The target was the enzyme IIB component of the phosphotransferase system (PTS) from Pseudomonadota.

Target sequence: MTTTVPIHPLPEILLLTHGGWGLQLCNSLRMVMGEIEGVTEIALMPVDTLGEFYQRVEAVVKTMPEGSLIVTDFIGGTTSNVAARLSADYPVAVISGLNASLLLEALDKREHGPLTACVADLVEAGRNSCLDVVSHIRQLQQ

Starting binder: MTVDEALYNRLSKYGLGLLSPKKQRIFFKFLKRYLEKKGYTVTFSIFMEAFREVRKEEREYNKDF

Modelled complex:
């Protein structure tokens, strides 16, 4: 045997956004933190039909390691609806409301186990990052 | 350039002095990997020294709120 087979392939993260802004967010994190692997994006663009988008997303989802995560821009749109349908057929979780804190938490957590096992923690990290900034800063001054 | 200066410069450039303890650990992990590829040795103690300096500066800036 000439190769090392990974025992625990890291969960991957697929971003689904209207317009493709998720990759720019990931690239901004790379600027600060350095190399980030295993994050891809499929953008829903105005020219896409639902069927074309679904097929592109499924082509990626079927290759993702068990315990991988789909993060969508917002609930109630095509990105979330397609992801939800695919999660019935593949061992992935789906979270809406992509932001920097949610993505950062997912990048950290995937190193310690399947992201499908920490959905609640990921949701909370994303939600807790949305603060009244001035109030928060004033509280830190105390 | 020392590792202390490299960490300080990066944390200061991106304004990362007010991170929560959880985010401090996450940024430390990724910045350690990044800087080690550039030949530095990075420990949490070294990271926290740079972080506390940047935090002190950012807290002073915020006193005008």
């Amino acid at each position: 045997m000439t190769t090392t087979v990974p025992i625990h392939p890291l969960p991957e993260i697929l971003l689904l956004t209207h317009g493709g802004w998720g990759l720019q967010l990931c690239n901004s994190l790379r600027m600060v933190m350095g190399e980030i692997e295993g994050v891809t994006e499929i953008a829903l663009m105005p020219v896409d039909t639902l069927g074309e988008f679904y097929q592109r997303v499924e082509a990626v989802v079927k290759t993702m390691p068990e315990g991988s995560l789909i993060v969508t821009d917002f609930i109630g749109g095509t990105t979330s609806n397609v992801a939800a349908r695919l999660s019935a057929d593949y061992p992935v979780a789906v979270i809406s409301g992509l932001n920097a804190s949610l993505l950062l938490e997912a990048l950290d957590k995937r190193e310690h186990g399947p992201l499908t096992a920490c959905v609640a923690d990921l949701v909370e990290a994303g939600r807790n990052s949305c603060l009244d900034v001035v109030s928060h800063i004033r509280q830190l001054q105390q | 350039m020392t590792v202390d200066e490299a960490l300080y410069n990066r944390l200061s450039k991106y304004g990362l002095g007010l991170l929560s303890p959880k985010k401090q650990r996450i940024f430390f992990k990724f910045l350690k990997r990044y800087l080690e590829k550039k030949g530095y040795t990075v420990t949490f103690s070294i990271f926290m020294e740079a972080f506390r300096e940047v935090r002190k500066e950012e807290r002073e800036y915020n006193k005008d709120f």

All structures and effects on binding described here were computed rather than measured, and are at best reasonable estimates.

## Design 1

The binder with p.Leu18Lys/p.Leu31Ile was predicted to fall far short of its parent, the best design so far (here the starting binder). Its loop residue Leu18 had rested against target Leu140, while Leu31 in helix 2 had grazed target Val32 and Met33. The variant could not be placed reliably; either the new charge or the altered branching may have disturbed these nonpolar contacts.

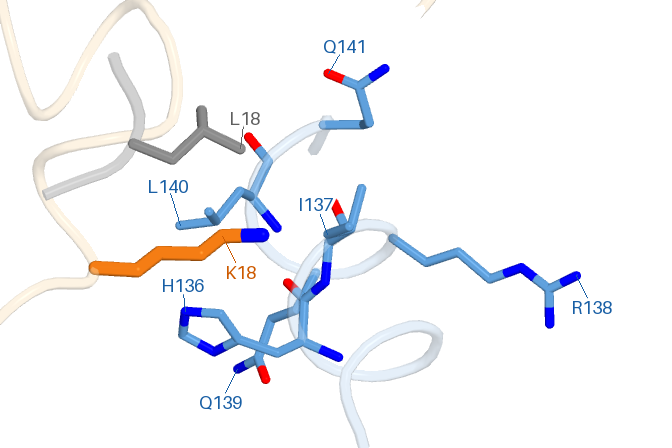
The p.Leu18Lys mutation, overlaid on the parent's pose near target Ile137 and Leu140, with the old side chain gray, the new orange and target residues blue. These views use one predicted model apiece and draw its polar contacts as dashes; the description keeps to bonds found in a majority of the models.

## Design 2

Against the parent, the p.Arg33Lys/p.Asn62Leu variant roughly tied on predicted affinity and was not retained. Lys33 preserved the salt bridge to target Glu111, although binder Lys29 lost its own. Leu62 still touched target Ile137 but lacked the backbone hydrogen bond to Gln141.

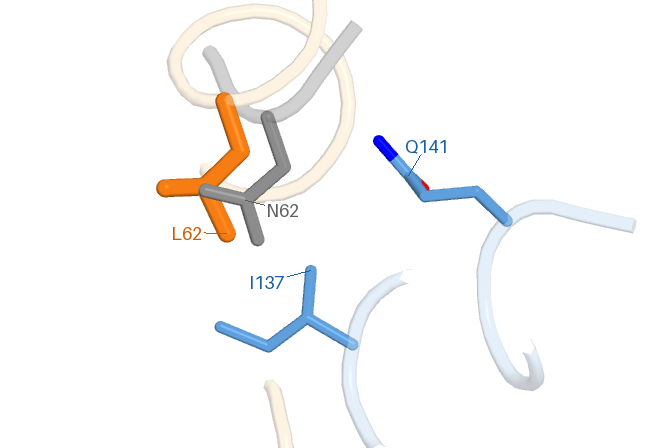
The p.Asn62Leu mutation beside target Ile137 and Gln141.

## Design 3

With p.Ile26Tyr/p.Lys37Tyr, the binder's modelled hold loosened sharply, leaving no dependable pose. In helix 2, Ile26 had fitted against target Leu104 and Asp108, and Lys37 had paired with target Glu35. Tyrosine may have crowded the first site and could not supply a positive charge at the second.

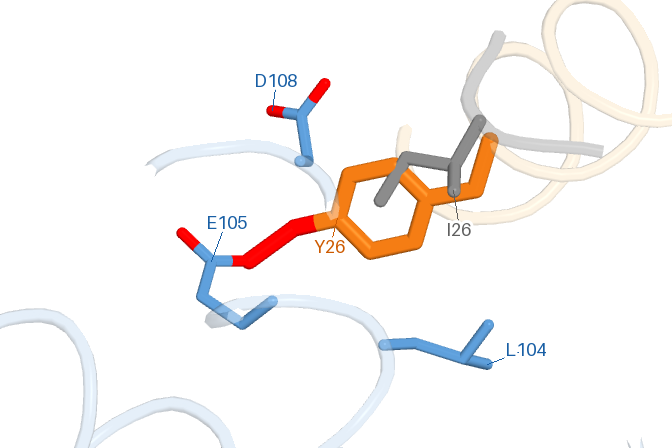
The p.Ile26Tyr mutation beside target Leu104, Glu105 and Asp108.

## Design 4

After p.Phe65Leu, the binder showed a predicted gain in affinity and became the parent. Its terminal phenylalanine had contacted only target Ile137. Leucine also reached Val134 and made a backbone hydrogen bond to Arg138, suggesting that a smaller aliphatic group settled better against this target helix.

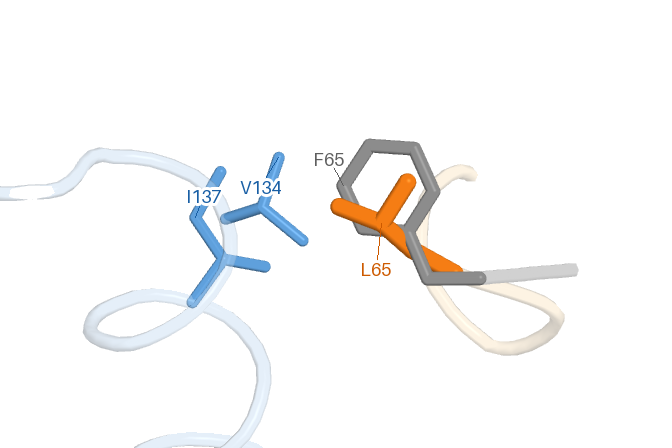
The p.Phe65Leu mutation beside target Val134 and Ile137.

## Design 5

For p.Tyr14Ile/p.Leu18Tyr, the prediction was weaker binding than the parent's. Ile14 in helix 1 kept contact with target Val32 but lost Met31. Tyr18 extended the loop's packing from target Leu140 to Ile137 and Gln141 and added hydrogen bonds, while binder Lys23 gained a salt bridge to target Glu105. These additions evidently did not compensate, and the contacts left the cause unclear.

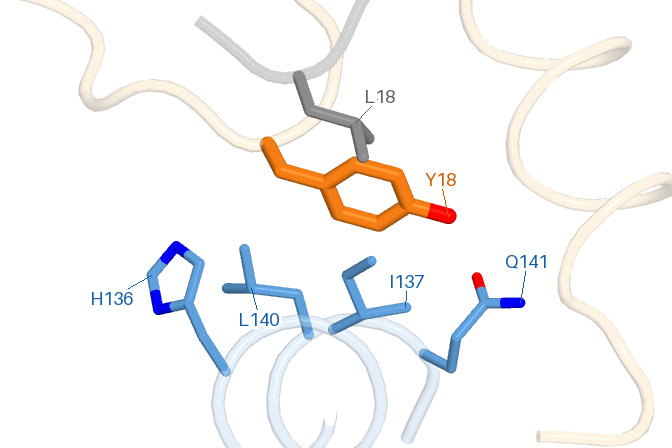
The p.Leu18Tyr mutation beside target His136, Ile137, Leu140 and Gln141.

## Design 6

Computed binding after p.Lys29Tyr/p.Lys37Glu was far worse than the parent's, with no trustworthy placement. Lys29 had formed salt bridges with target Asp108 and Glu111, and Lys37 with target Glu35. Removing both positive charges and adding a carboxylate probably spoiled the match between helix 2 and this acidic surface.

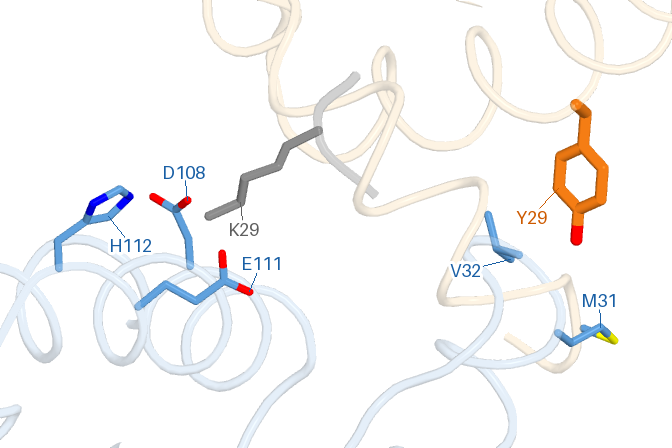
The p.Lys29Tyr mutation, overlaid on the parent's pose near target Asp108, Glu111 and His112.

## Design 7

The binder with p.Lys23Glu/p.Leu65Phe was predicted to underperform the parent. Glu23 still hydrogen-bonded to target Ser101, but restoring Phe65 gave up the contacts with target Val134 and Arg138, and binder Leu18 parted from target Leu140. The reversion could plausibly explain the decline, leaving the effect of the charge reversal unresolved.

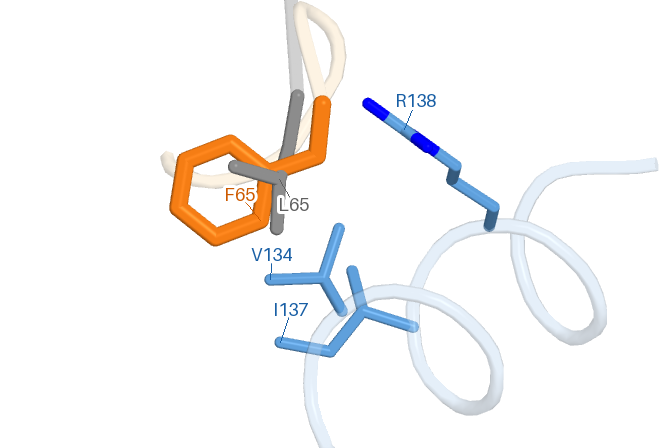
The p.Leu65Phe mutation beside target Val134, Ile137 and Arg138.

## Design 8

Against the parent, the p.Tyr14Leu/p.Phe30Ile variant lost heavily on predicted affinity, and its position became uncertain. Tyr14 had covered target Met31 and Val32, while Phe30 had lain against target Met33 and Leu107. Smaller aliphatic groups may have failed to replace the broad faces of the rings.

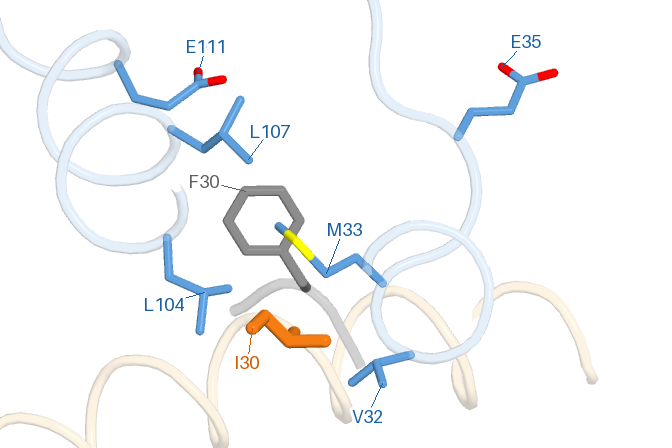
The p.Phe30Ile mutation near target Met33, Leu104 and Leu107.

## Design 9

With p.Ile26Ser alone, the modelled grip slackened greatly, and no reliable complex emerged. In this parent, Ile26 had leaned on target Asp108. Small, polar serine probably left that space underfilled; together with the tyrosine variant, this suggested a need for a closely fitting hydrophobic group.

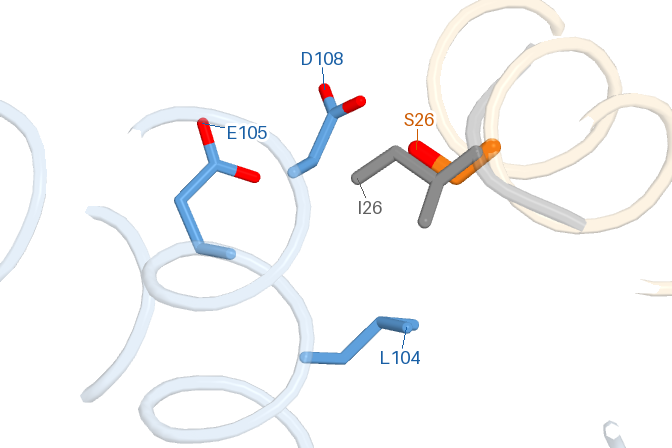
The p.Ile26Ser mutation beside target Leu104, Glu105 and Asp108.

## Design 10

After p.Asp4Val/p.Leu35Phe, the binder gained predicted affinity over the parent, and both mutations were carried forward. Neither position 4 in helix 1 nor position 35 in helix 2 touched the target consistently, before or after. The contacts offered no explanation, although an effect on the binder's own fold was possible.

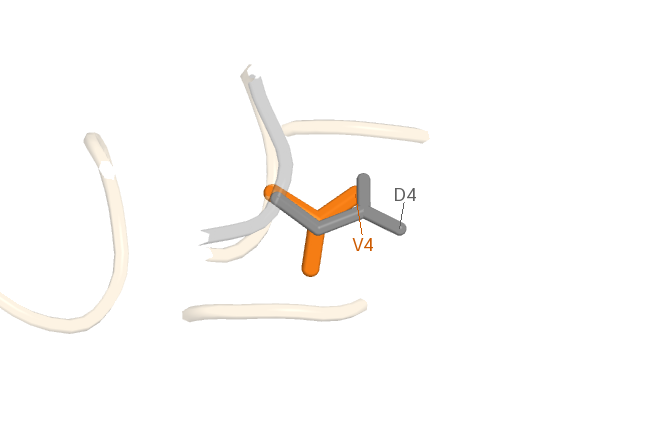
The p.Asp4Val mutation, with no target residue near enough to be drawn.

## Design 11

For p.Lys29Arg/p.Leu31Val, the computed verdict was much weaker binding than the parent's. Arg29 kept the salt bridges to target Asp108 and Glu111 but lost the hydrogen bond to the Asp108 backbone. Leu31 had by now settled against target Met33, which the shorter valine only brushed, and binder Lys23 lost its packing against target Ser101. Retaining the charge pairs was apparently insufficient.

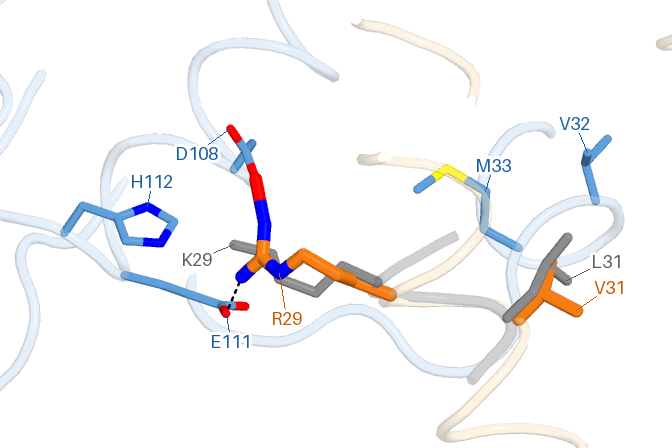
The p.Lys29Arg/p.Leu31Val mutations near target Val32, Met33, Asp108 and Glu111.

## Design 12

Predicted binding after p.Leu31Arg was far poorer than the parent's, with no well-defined pose. A charged group replaced the leucine lying against target Met33, and the cost of burying it beside a nonpolar side chain was a likely cause.

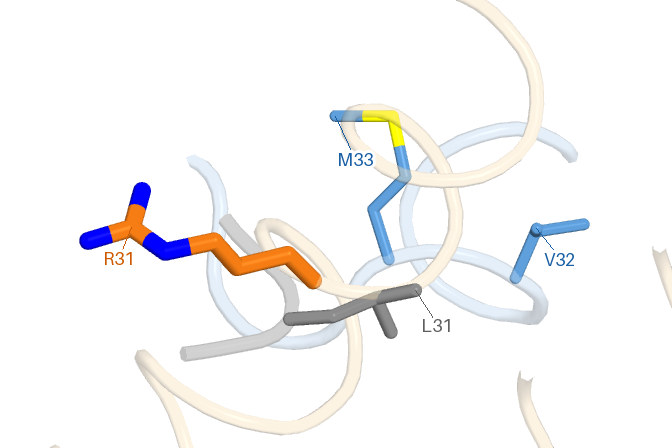
The p.Leu31Arg mutation, overlaid on the parent's pose near target Val32 and Met33.

## Design 13

The binder with p.Lys37Asn/p.Leu65Pro trailed the parent by a wide margin in the predictions. Neutral Asn37 lost the salt bridge to target Glu35, and Pro65, with its constrained backbone, no longer engaged target Val134, Ile137 or Arg138. Binder Arg59 also let go of target Leu140 and Gln141, suggesting a wider release of the binder's C-terminal end.

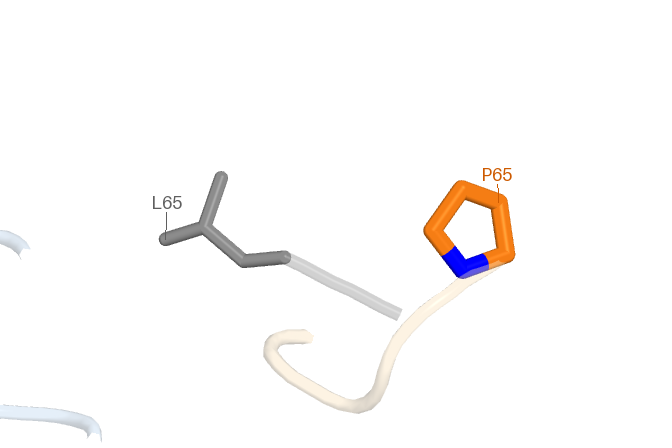
The p.Leu65Pro mutation, with the parent overlaid on the new pose and no target residue near enough to be drawn.

## Design 14

Against the parent, the p.Lys23Arg/p.Phe30Ile variant lost badly on computed affinity and could not be positioned with confidence. Lys23 had hydrogen-bonded to target Ser101 and lain along Leu104, where arginine may have fitted less well. Isoleucine again replaced the ring facing target Met33 and Leu107, making it a suspect, though it was not tested alone.

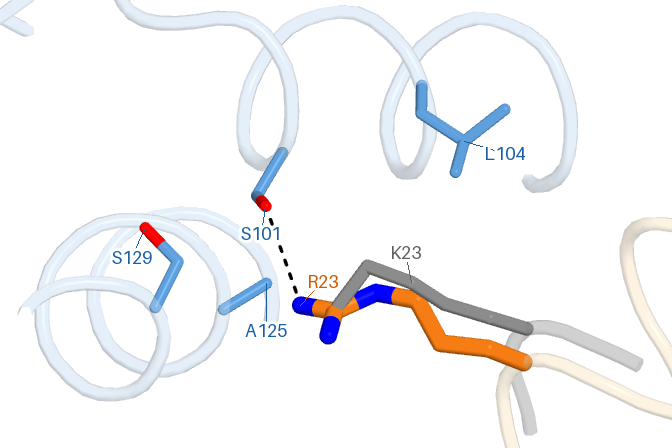
The p.Lys23Arg mutation near target Ser101, Leu104, Ala125 and Ser129.

## Design 15

With p.Phe30Met, the predicted hold on the target loosened. Methionine still reached target Met33 and Leu107, but binder Lys22 and Lys23 lost their packing against target Glu105 and Leu104, respectively, and binder Lys29 lost its hydrogen bond to the target's Asp108 backbone. The rigid ring may therefore have helped seat helix 2 as a whole.

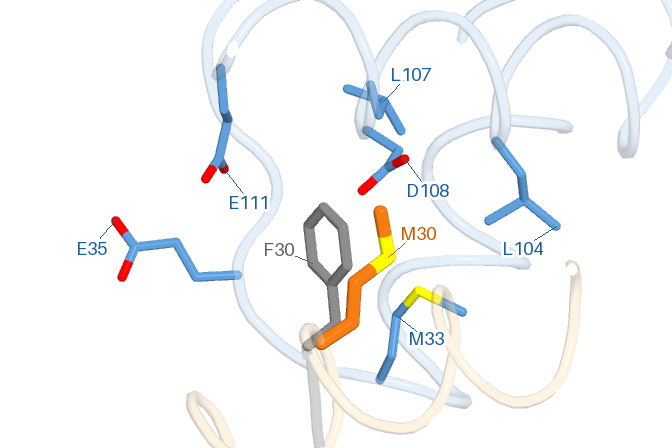
The p.Phe30Met mutation near target Met33, Leu104, Leu107 and Asp108.

## Design 16

After p.Ile26Val/p.Phe30Ile, the binder showed a large predicted loss relative to the parent, and its placement was unresolved. Both side chains stayed hydrophobic but shrank. Covering the target surface formed by Met33, Leu104, Leu107 and Asp108 apparently depended on volume and shape as well.

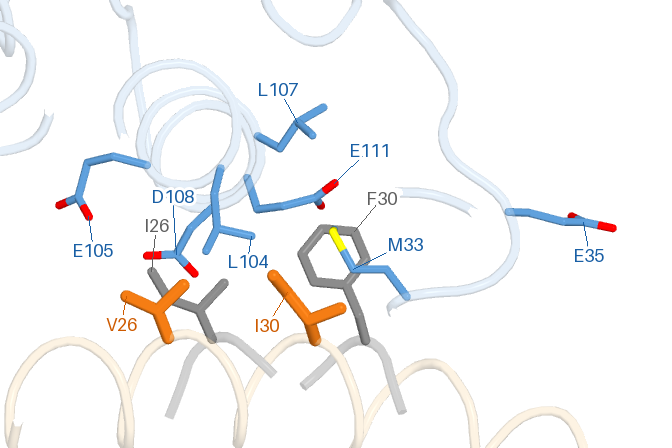
The p.Ile26Val/p.Phe30Ile mutations near target Met33, Leu104, Leu107 and Asp108.

## Design 17

For p.Leu31Trp/p.Asn62His, the prediction was stronger binding than the parent's, and both mutations were kept. Trp31 maintained the packing against target Met33 and added a hydrogen bond to the Val32 backbone, presumably through its indole NH. In helix 3, His62 preserved asparagine's contacts with target Ile137 and Gln141. Binder Tyr14 and Phe27 lost touch with target Met31 and Val32, respectively. The new bond offered a plausible reason for the gain, but neither mutation was isolated.

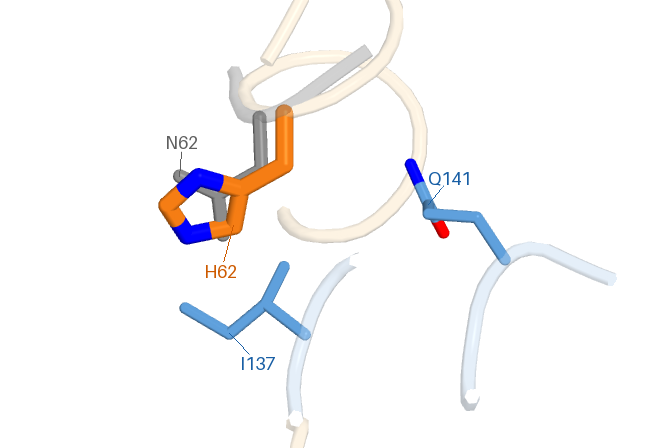
The p.Asn62His mutation beside target Ile137 and Gln141.

## What the predictions favored

Design 17 was the best overall. It carried p.Asp4Val/p.Leu31Trp/p.Leu35Phe/p.Asn62His/p.Phe65Leu and was predicted to bind far better than the starting binder.

Final binder: MTVVEALYNRLSKYGLGLLSPKKQRIFFKFWKRYFEKKGYTVTFSIFMEAFREVRKEEREYHKDL

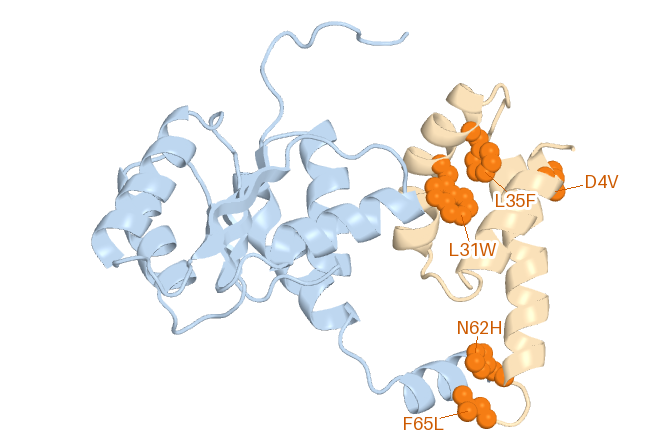
The final complex, with the target pale blue, the binder pale orange and side chains differing from the start as orange spheres.

The predictions favored a closely fitted hydrophobic face on binder helix 2, with Ile26, Phe27, Phe30 and Trp31 covering target Met33, Leu104 and Leu107. Around it, positive side chains at binder positions 22, 29, 33 and 37 paired with target Glu105, Asp108, Glu111 and Glu35, while binder Lys23 hydrogen-bonded to target Ser101.

On the flanks, binder Arg10 bonded to the backbone of target Met31 and Val32, and binder Tyr14 covered Val32. Binder Leu18, Arg59, His62 and Leu65 held the target helix from Val134 to Gln141, with leucine preferred to phenylalanine at the terminus. Away from the interface, Val4 and Phe35 were favored as a pair.

The clearest changes to avoid in the binder were serine at position 26, methionine at 30 and arginine at 31. Paired mutations also argued, less directly, against isoleucine at 30, β-branched residues at 31, proline at 65 and removal of the positive charge at 29 or 37.